# Tuning a helical minibinder against Pseudomonas Immunity protein 50

The surface this binder covers on Immunity protein 50, from Pseudomonas, is a stretch of β-strands bordered by loops and helical segments. It presents a mix of aromatic, aliphatic, small polar and charged side chains. The binder has 75 residues and lays its second and third helices against that surface.

Target sequence, which may be one domain of the protein: MQYWNDLEGSTFFSMVFSNRIEIGEIKLFSIDIDINQSLVTMAFDIREVPDKPPRKWQSAQYNACRIGITCSEVENITIKNLPTTTPLKLTILENGLRFKVTAISENSAIEFTTSFLSLRDPTVYLTQNPF

Starting binder: MKEYDKLSPEDKIIFERLVYAAKILHKENKENLKEYGGKVPPEEKKAFLKYFKKRFPSYKDSEKLLEEFVKEVEK

Folding the sequences together gives this model.
């Protein structure tokens, strides 16, 4: 997977960005693991900010964009050295019926496999420390 | 859910987990889904159908199973 726009659930993302946006560095906001549901949900910021805001965002000032992924049927979760504020390089590799998800920096790592991966819709906000 | 009942016990668990995950996404995205009347967008339904054909290869009526899935998600 090379672009956020290639992920399942990217319809709204593709409406609010005029260009395709490459998957790359993320600033992790949260990770949630539901063992019983075999579910991992991640929320994070990307460097890009929507340039085609819908009406609901037009009266607001924003300089940050938060998206995420929801993953079902997760296996082989590994987490090293969280929390972290250092950007992680996110990679999503499709192999047959599964995706391998890795988010790695010099000192931190998140890795797992999943059979269902969907993009979470972007939200926008104003912060003094934009990515 | 007629097609759900035809799934193996293992595939029923997978189906239920997918519904759970998709409901979380649907609930998060309700405002953005107003363009589609609060429904799952058609292009996302097509992607789910491709997934169902791969994930449930022994099951022959993936379109009917998808209809049941979408109904559960949209509840």
């Amino acid at each position: 997977m090379q672009y956020w726009n290639d992920l399942e659930g990217s319809t709204f993302f593709s409406m609010v960005f005029s260009n395709r946006i490459e998957i790359g560095e993320i600033k992790l906001f949260s990770i949630d693991i539901d063992i019983n549901q075999s579910l991992v949900t991640m929320a994070f910021d990307i460097r890009e900010v929507p340039d085609k805001p819908p009406r609901k965002w037009q009266s607001a000032q924003y300089n940050a964009c938060r998206i995420g992924i929801t993953c079902s049927e997760v296996e082989n979760i590994t987490i090293k050295n969280l929390p972290t504020t250092t950007p992680l390089k996110l990679t999503i590799l499709e192999n047959g019926l599964r995706f391998k998800v890795t988010a790695i920096s010099e000192n931190s790592a998140i890795e797992f496999t999943t059979s269902f991966l969907s993009l979470r819709d972007p939200t926008v906000y104003l912060t003094q420390n934009p990515f | 859910m007629k097609e759900y009942d035809k799934l193996s016990p293992e595939d029923k668990i997978i189906f239920e987990r997918l519904v759970y995950a998709a409901k979380i996404l649907h609930k998060e995205n309700k405002e953005n889904l107003k363009e589609y009347g609060g429904k799952v967008p058609p292009e996302e339904k097509k992607a789910f159908l491709k997934y169902f054909k791969k994930r449930f290869p022994s099951y022959k009526d993936s379109e009917k199973l998808l209809e049941e899935f979408v109904k559960e998600v949209e509840k």

All structures and binding outcomes here are computational estimates, and none has been measured. Each design makes one or more swaps in the working design, meaning the best binder so far, and is compared with it.

## 1. R17S

R17S is predicted to impair binding, so the starting binder remains the working design. On helix 2, R17 lies against target Q37 and S38, whereas serine only grazes target Q37 and S72. The short side chain probably cannot reach far enough to replace that packing.

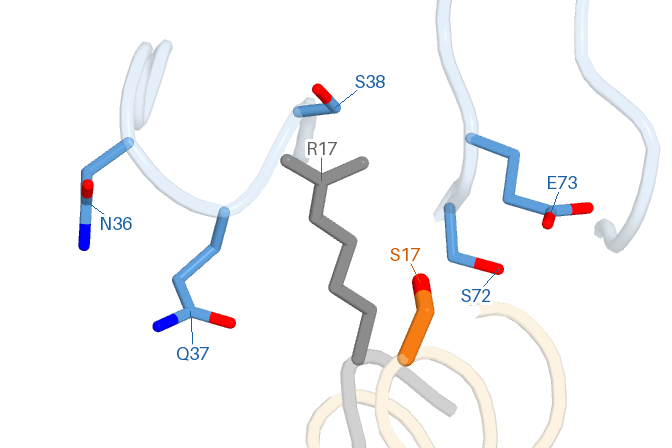
R17S beside target Q37, S38 and S72, with the old side chain in gray, the new one in orange and target residues in blue. Throughout, dashed lines are the polar contacts of just the one model drawn; the text goes by what most predictions agree on, which may be fewer bonds.

## 2. A21I

A21I is predicted to impair binding severely and is dropped. The original alanine, on helix 2, rests against target F116. With isoleucine there is no reliable bound structure to inspect, though a reasonable guess is that it is too bulky for the gap.

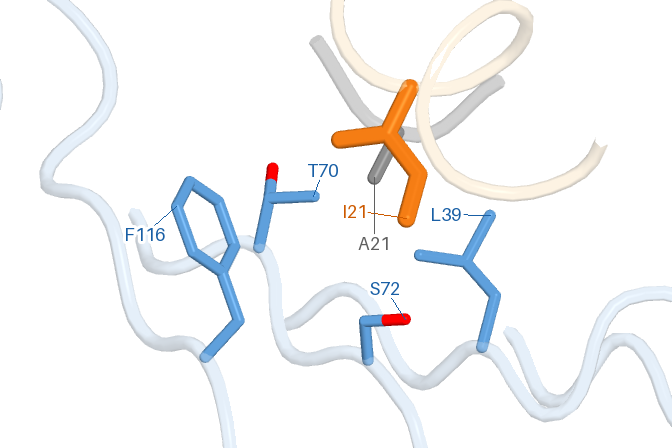
A21I with target L39, T70, S72 and F116.

## 3. R17L/N32L

Together, R17L/N32L are predicted to impair binding greatly, and neither is kept. In the working design, R17 meets target Q37 and S38, while N32, further along helix 2, touches target F12 and hydrogen-bonds to target K56 and D121. Leucine side chains cannot form such bonds, but this variant's placement is uncertain and the blame cannot be divided.

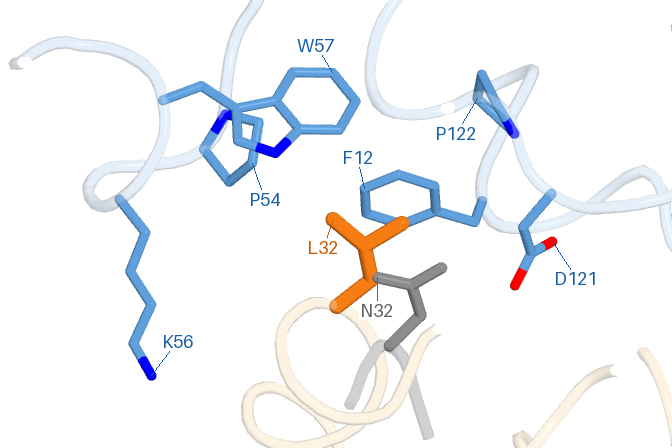
N32L near target F12, K56 and D121.

## 4. L25A

L25A is predicted to impair binding sharply, so leucine stays. From helix 2, L25 spans target T70, F116, S118 and R120, of which alanine retains only T70. Binder E28 also loses its salt bridge to target R120. New packing by binder I24 and Y36 apparently cannot make up for these losses.

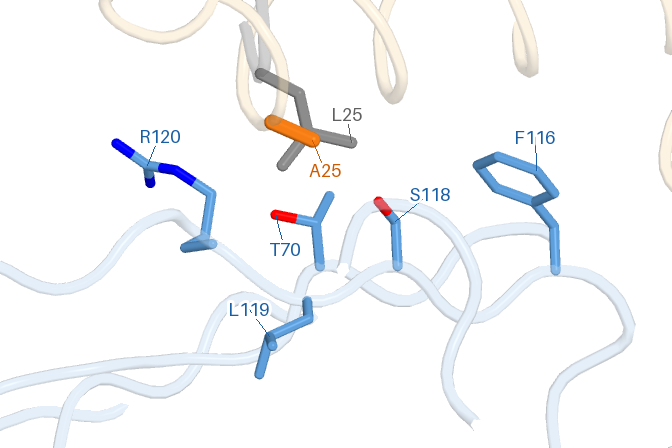
L25A among target T70, F116, S118 and R120.

## 5. E44D/F48Y

E44D/F48Y is predicted to improve binding and becomes the working design. Both swaps are on helix 3, where either acid at position 44 only skims target G9 and T11, and either ring at 48 sits against target F116. Binder Y51 gains packing with target F116 as binder A21 loses it. These modest shifts do not reveal which swap helps.

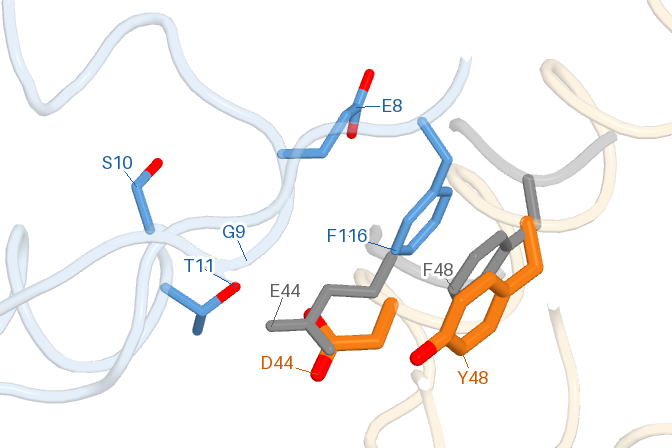
E44D/F48Y with target E8, G9, T11 and F116.

## 6. I14Y/A21T

I14Y/A21T leaves predicted binding about the same and is not carried forward. On helix 2, tyrosine keeps the contact that I14 makes with target E73. Threonine packs against target L39 and hydrogen-bonds to target S72, but binder L25 loses its packing with target T70 and R120, so gains and losses may cancel. Threonine is smaller and more polar than isoleucine, which could explain why position 21 accepts it here.

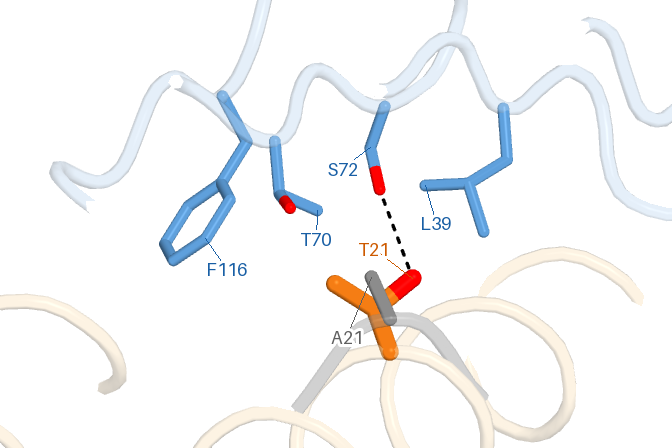
A21T facing target L39, T70, S72 and F116.

## 7. L25I/Y48W

With L25I/Y48W, binding is predicted to be essentially unchanged, and the working design stands. Isoleucine holds on to target F116 and S118 while giving up T70 and R120. Tryptophan, like tyrosine, leans on target F116. As a pair, at least, another large aliphatic at 25 and another large aromatic at 48 seem adequate.

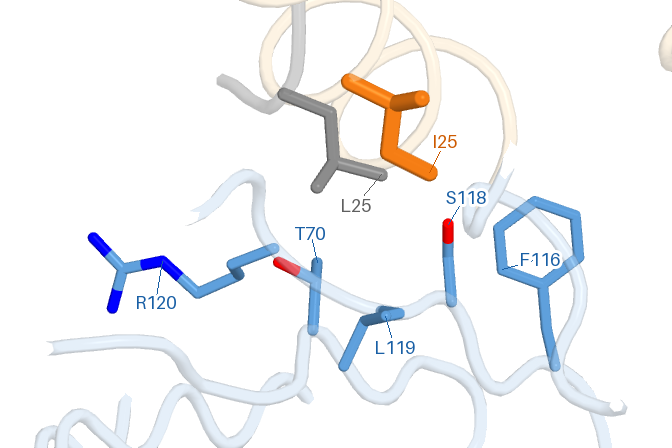
L25I alongside target T70, F116, S118 and R120.

## 8. E31L/Y48N

E31L/Y48N is predicted to impair binding severely and is discarded. Before the swaps, E31 on helix 2 just brushes target K56, while Y48 lies against target F116. Losing the aromatic ring is a plausible cause, but the new complex cannot be modelled with confidence and E31L may contribute.

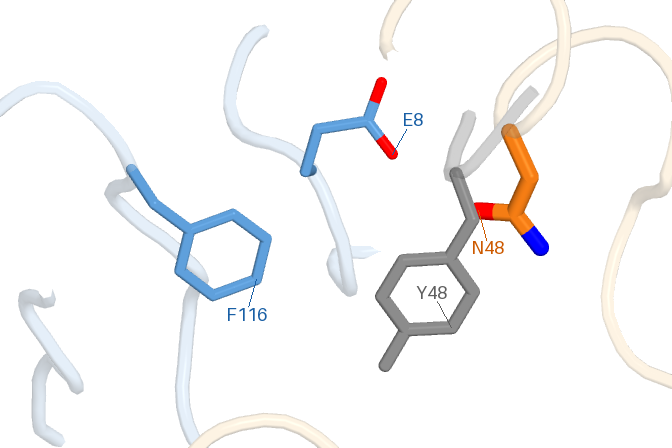
Y48N with target E8 and F116.

## 9. N29R

N29R is predicted to improve binding greatly and joins the working design. Asparagine at this helix 2 position rests on target D121. Arginine instead hydrogen-bonds to target S118 and the backbone of target L119, probably because its length carries hydrogen-bond donors to a strand that asparagine cannot reach. Elsewhere, binder K54 gains a salt bridge to target E94.

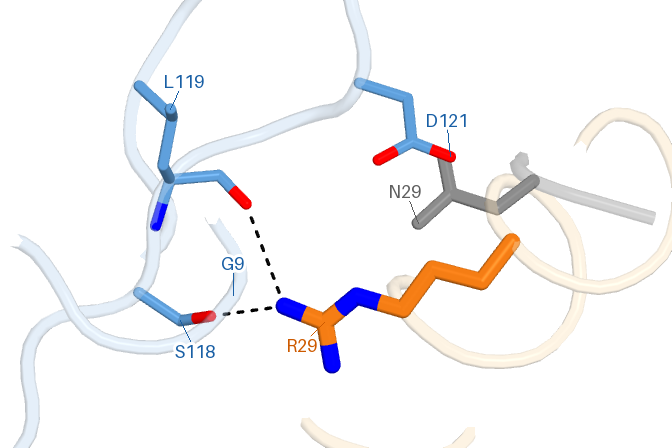
N29R near target G9, S118, L119 and D121.

## 10. E16D/Y59F

The pair E16D/Y59F is predicted to improve binding, and both swaps are carried forward. Position 16 on helix 2 only grazes target Q37 with either acid, and position 59, in a loop, has no consistent target contact with either ring. The contacts do not explain this gain.

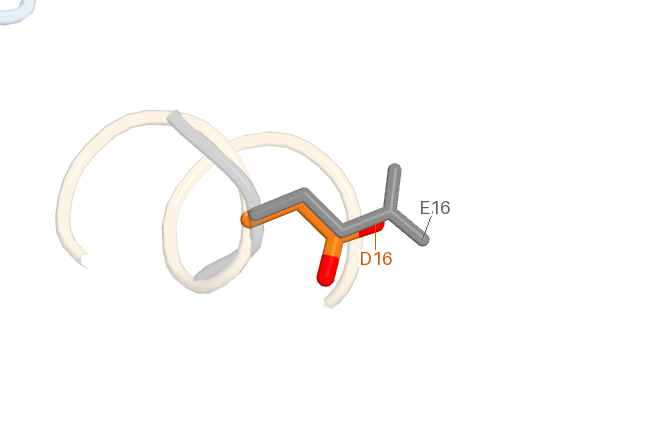
E16D, with no target residue close enough to be drawn.

## 11. L25A

Made in the updated working design, L25A is again predicted to impair binding sharply and is rejected. Leucine covers target T70, F116 and S118, whereas alanine makes no lasting contact. Binder Y51 and R55 pick up polar contacts with target E73, while binder R17 loses its salt bridge there. The accumulated swaps do not appear to relieve the need for bulk at 25.

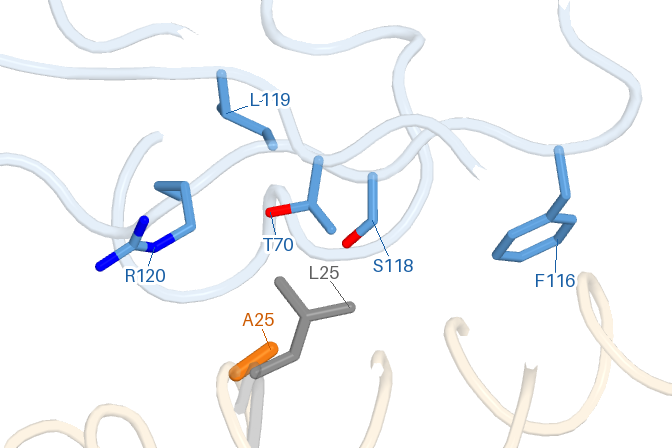
L25A with target T70, F116 and S118.

## 12. D44E/K45R

No appreciable change in binding is predicted for D44E/K45R, so it is set aside. On helix 3, D44 has only a glancing contact with target G9, and E44, K45 and R45 have no persistent contact. That glutamate can return without evident cost hints that F48Y drives the gain in design 5, although K45R prevents a clean test.

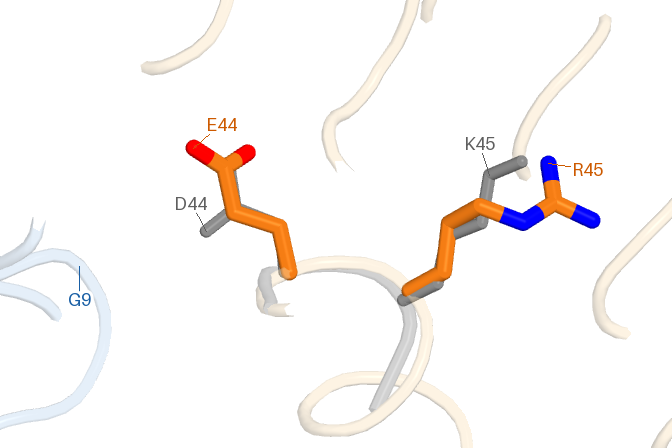
D44E/K45R with target G9.

## 13. R29N

The reversal R29N is predicted to impair binding strongly, so arginine stays. Asparagine returns to target D121, giving up packing with target G9 and the hydrogen bonds to target S118 and L119. Binder E28 also loses its bond to the backbone of target D121. This mirrors design 9 and supports the idea that arginine's reach matters.

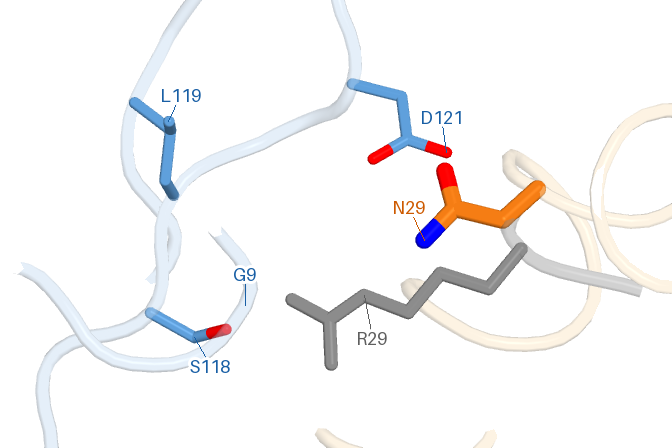
R29N beside target G9, S118, L119 and D121.

## 14. E28D/D44L

E28D/D44L is predicted to impair binding greatly and is not kept. On helix 2, E28 forms a salt bridge with target R120 and a hydrogen bond to the backbone of target D121, despite that residue's like charge. The shorter aspartate loses both, and binder L25 no longer packs against target F116 and S118. Leucine at 44 makes only faint contacts. Lost reach at 28 is a plausible explanation, but neither swap is tested alone.

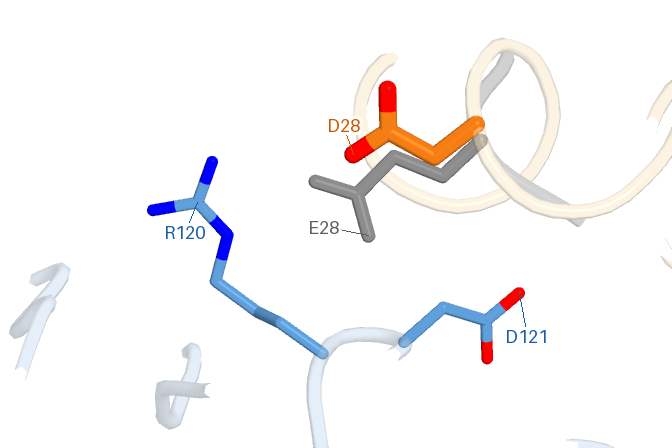
E28D with target R120 and D121.

## 15. Y48H

On its own, Y48H is predicted to impair binding severely, and tyrosine is retained. Histidine still meets target F116 and even adds a hydrogen bond to target E8. However, binder D44 now sits near that same acidic residue, binder Y51 loses its packing with target F116, and binder K54 loses its salt bridge to target E94. A smaller, more polar ring may seat helix 3 less well.

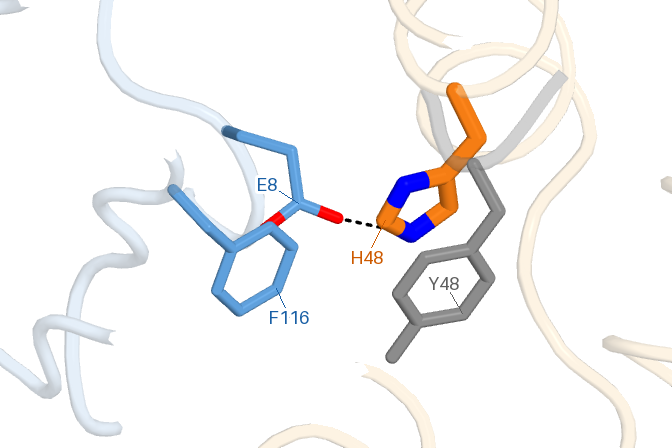
Y48H next to target E8 and F116.

## 16. L18Y

L18Y is predicted to leave binding much as it is and is not adopted. Leucine on helix 2 touches target F116. Tyrosine keeps that contact, extends to target S72 and E73, and hydrogen-bonds to target S115. Binder Y51 meanwhile loses its own bond to S115 and finds other partners, so the result looks like a trade.

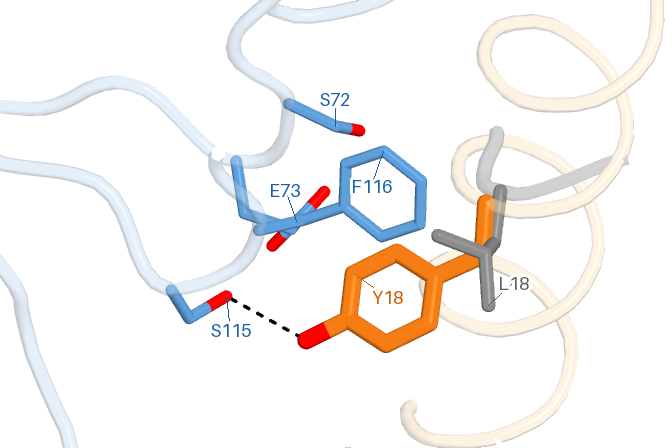
L18Y among target S72, E73, S115 and F116.

## 17. L18V

For L18V, predicted binding is roughly unchanged, and the working design keeps leucine. Valine still reaches target F116. Since leucine, tyrosine and valine all make that contact, position 18 seems tolerant of size.

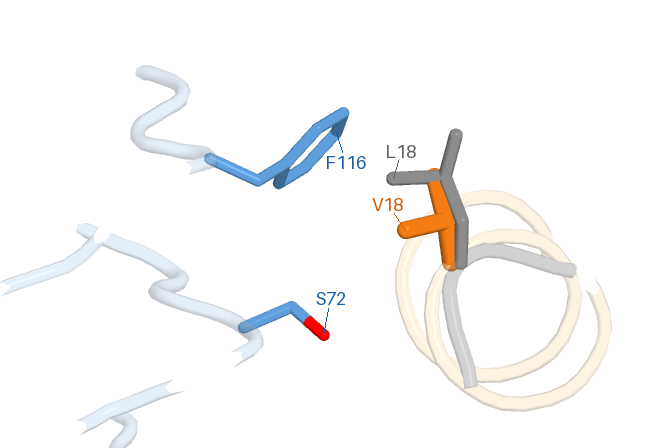
L18V with target S72 and F116.

## 18. R29K/A47E

R29K/A47E is predicted to impair binding strongly and is dropped. Lysine keeps the hydrogen bond to the backbone of target L119 and adds contacts that include a salt bridge with target D121, but it loses the bond to target S118. On helix 3, glutamate replaces alanine against target E8, bringing acids together. Either the loss of arginine's branched donor group or charge repulsion could be responsible.

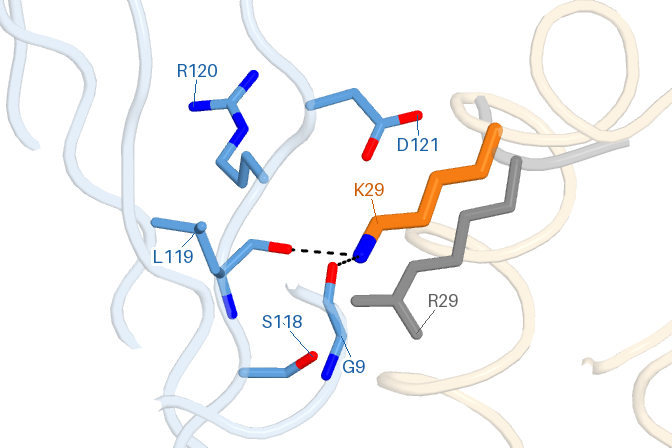
R29K near target G9, S118, L119, R120 and D121.

## What this target wants from a binder

The best binder overall is design 10, which carries E16D/N29R/E44D/F48Y/Y59F. It is predicted to bind far better than the start, and its interface is modelled with confidence.

Final binder: MKEYDKLSPEDKIIFDRLVYAAKILHKERKENLKEYGGKVPPEDKKAYLKYFKKRFPSFKDSEKLLEEFVKEVEK

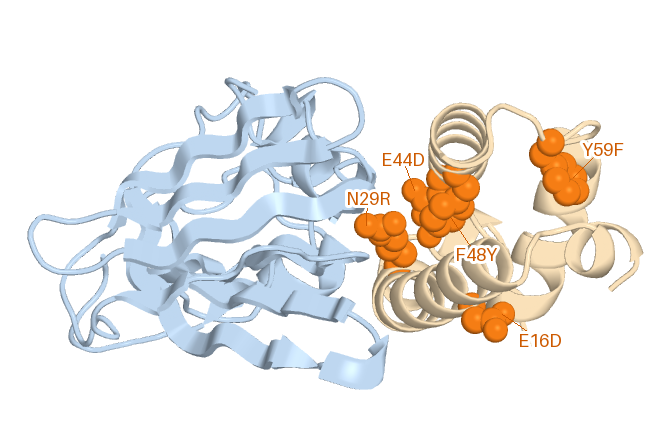
The whole final complex, with the target in pale blue, the binder in pale orange and the side chains that differ from the start as orange spheres.

The predictions favor a hydrophobic cluster around target F116, built from binder positions 18, 25, 48 and 51. Position 25 wants a large aliphatic side chain and 48 a large aromatic one, with leucine and tyrosine in the best binder and isoleucine and tryptophan tolerated together. Position 18 is more forgiving, and Y51 is never varied.

Around that cluster, they favor long polar side chains. The clearest case is binder R29, which reaches target S118 and the L119 backbone. Binder R17 is also worth keeping against target Q37, S38 and E73. Binder E28, paired with target R120, and N32, bonded to target K56 and D121, look useful too, though that evidence comes from combined swaps.

In the binder, the predictions argue against alanine at 25, isoleucine at 21, histidine at 48, serine at 17 and asparagine at 29. An acid at 47, beside target E8, is suspect but untested alone. An added hydrogen bond is no guarantee of better predicted binding, especially when packing around target F116 is lost along the way.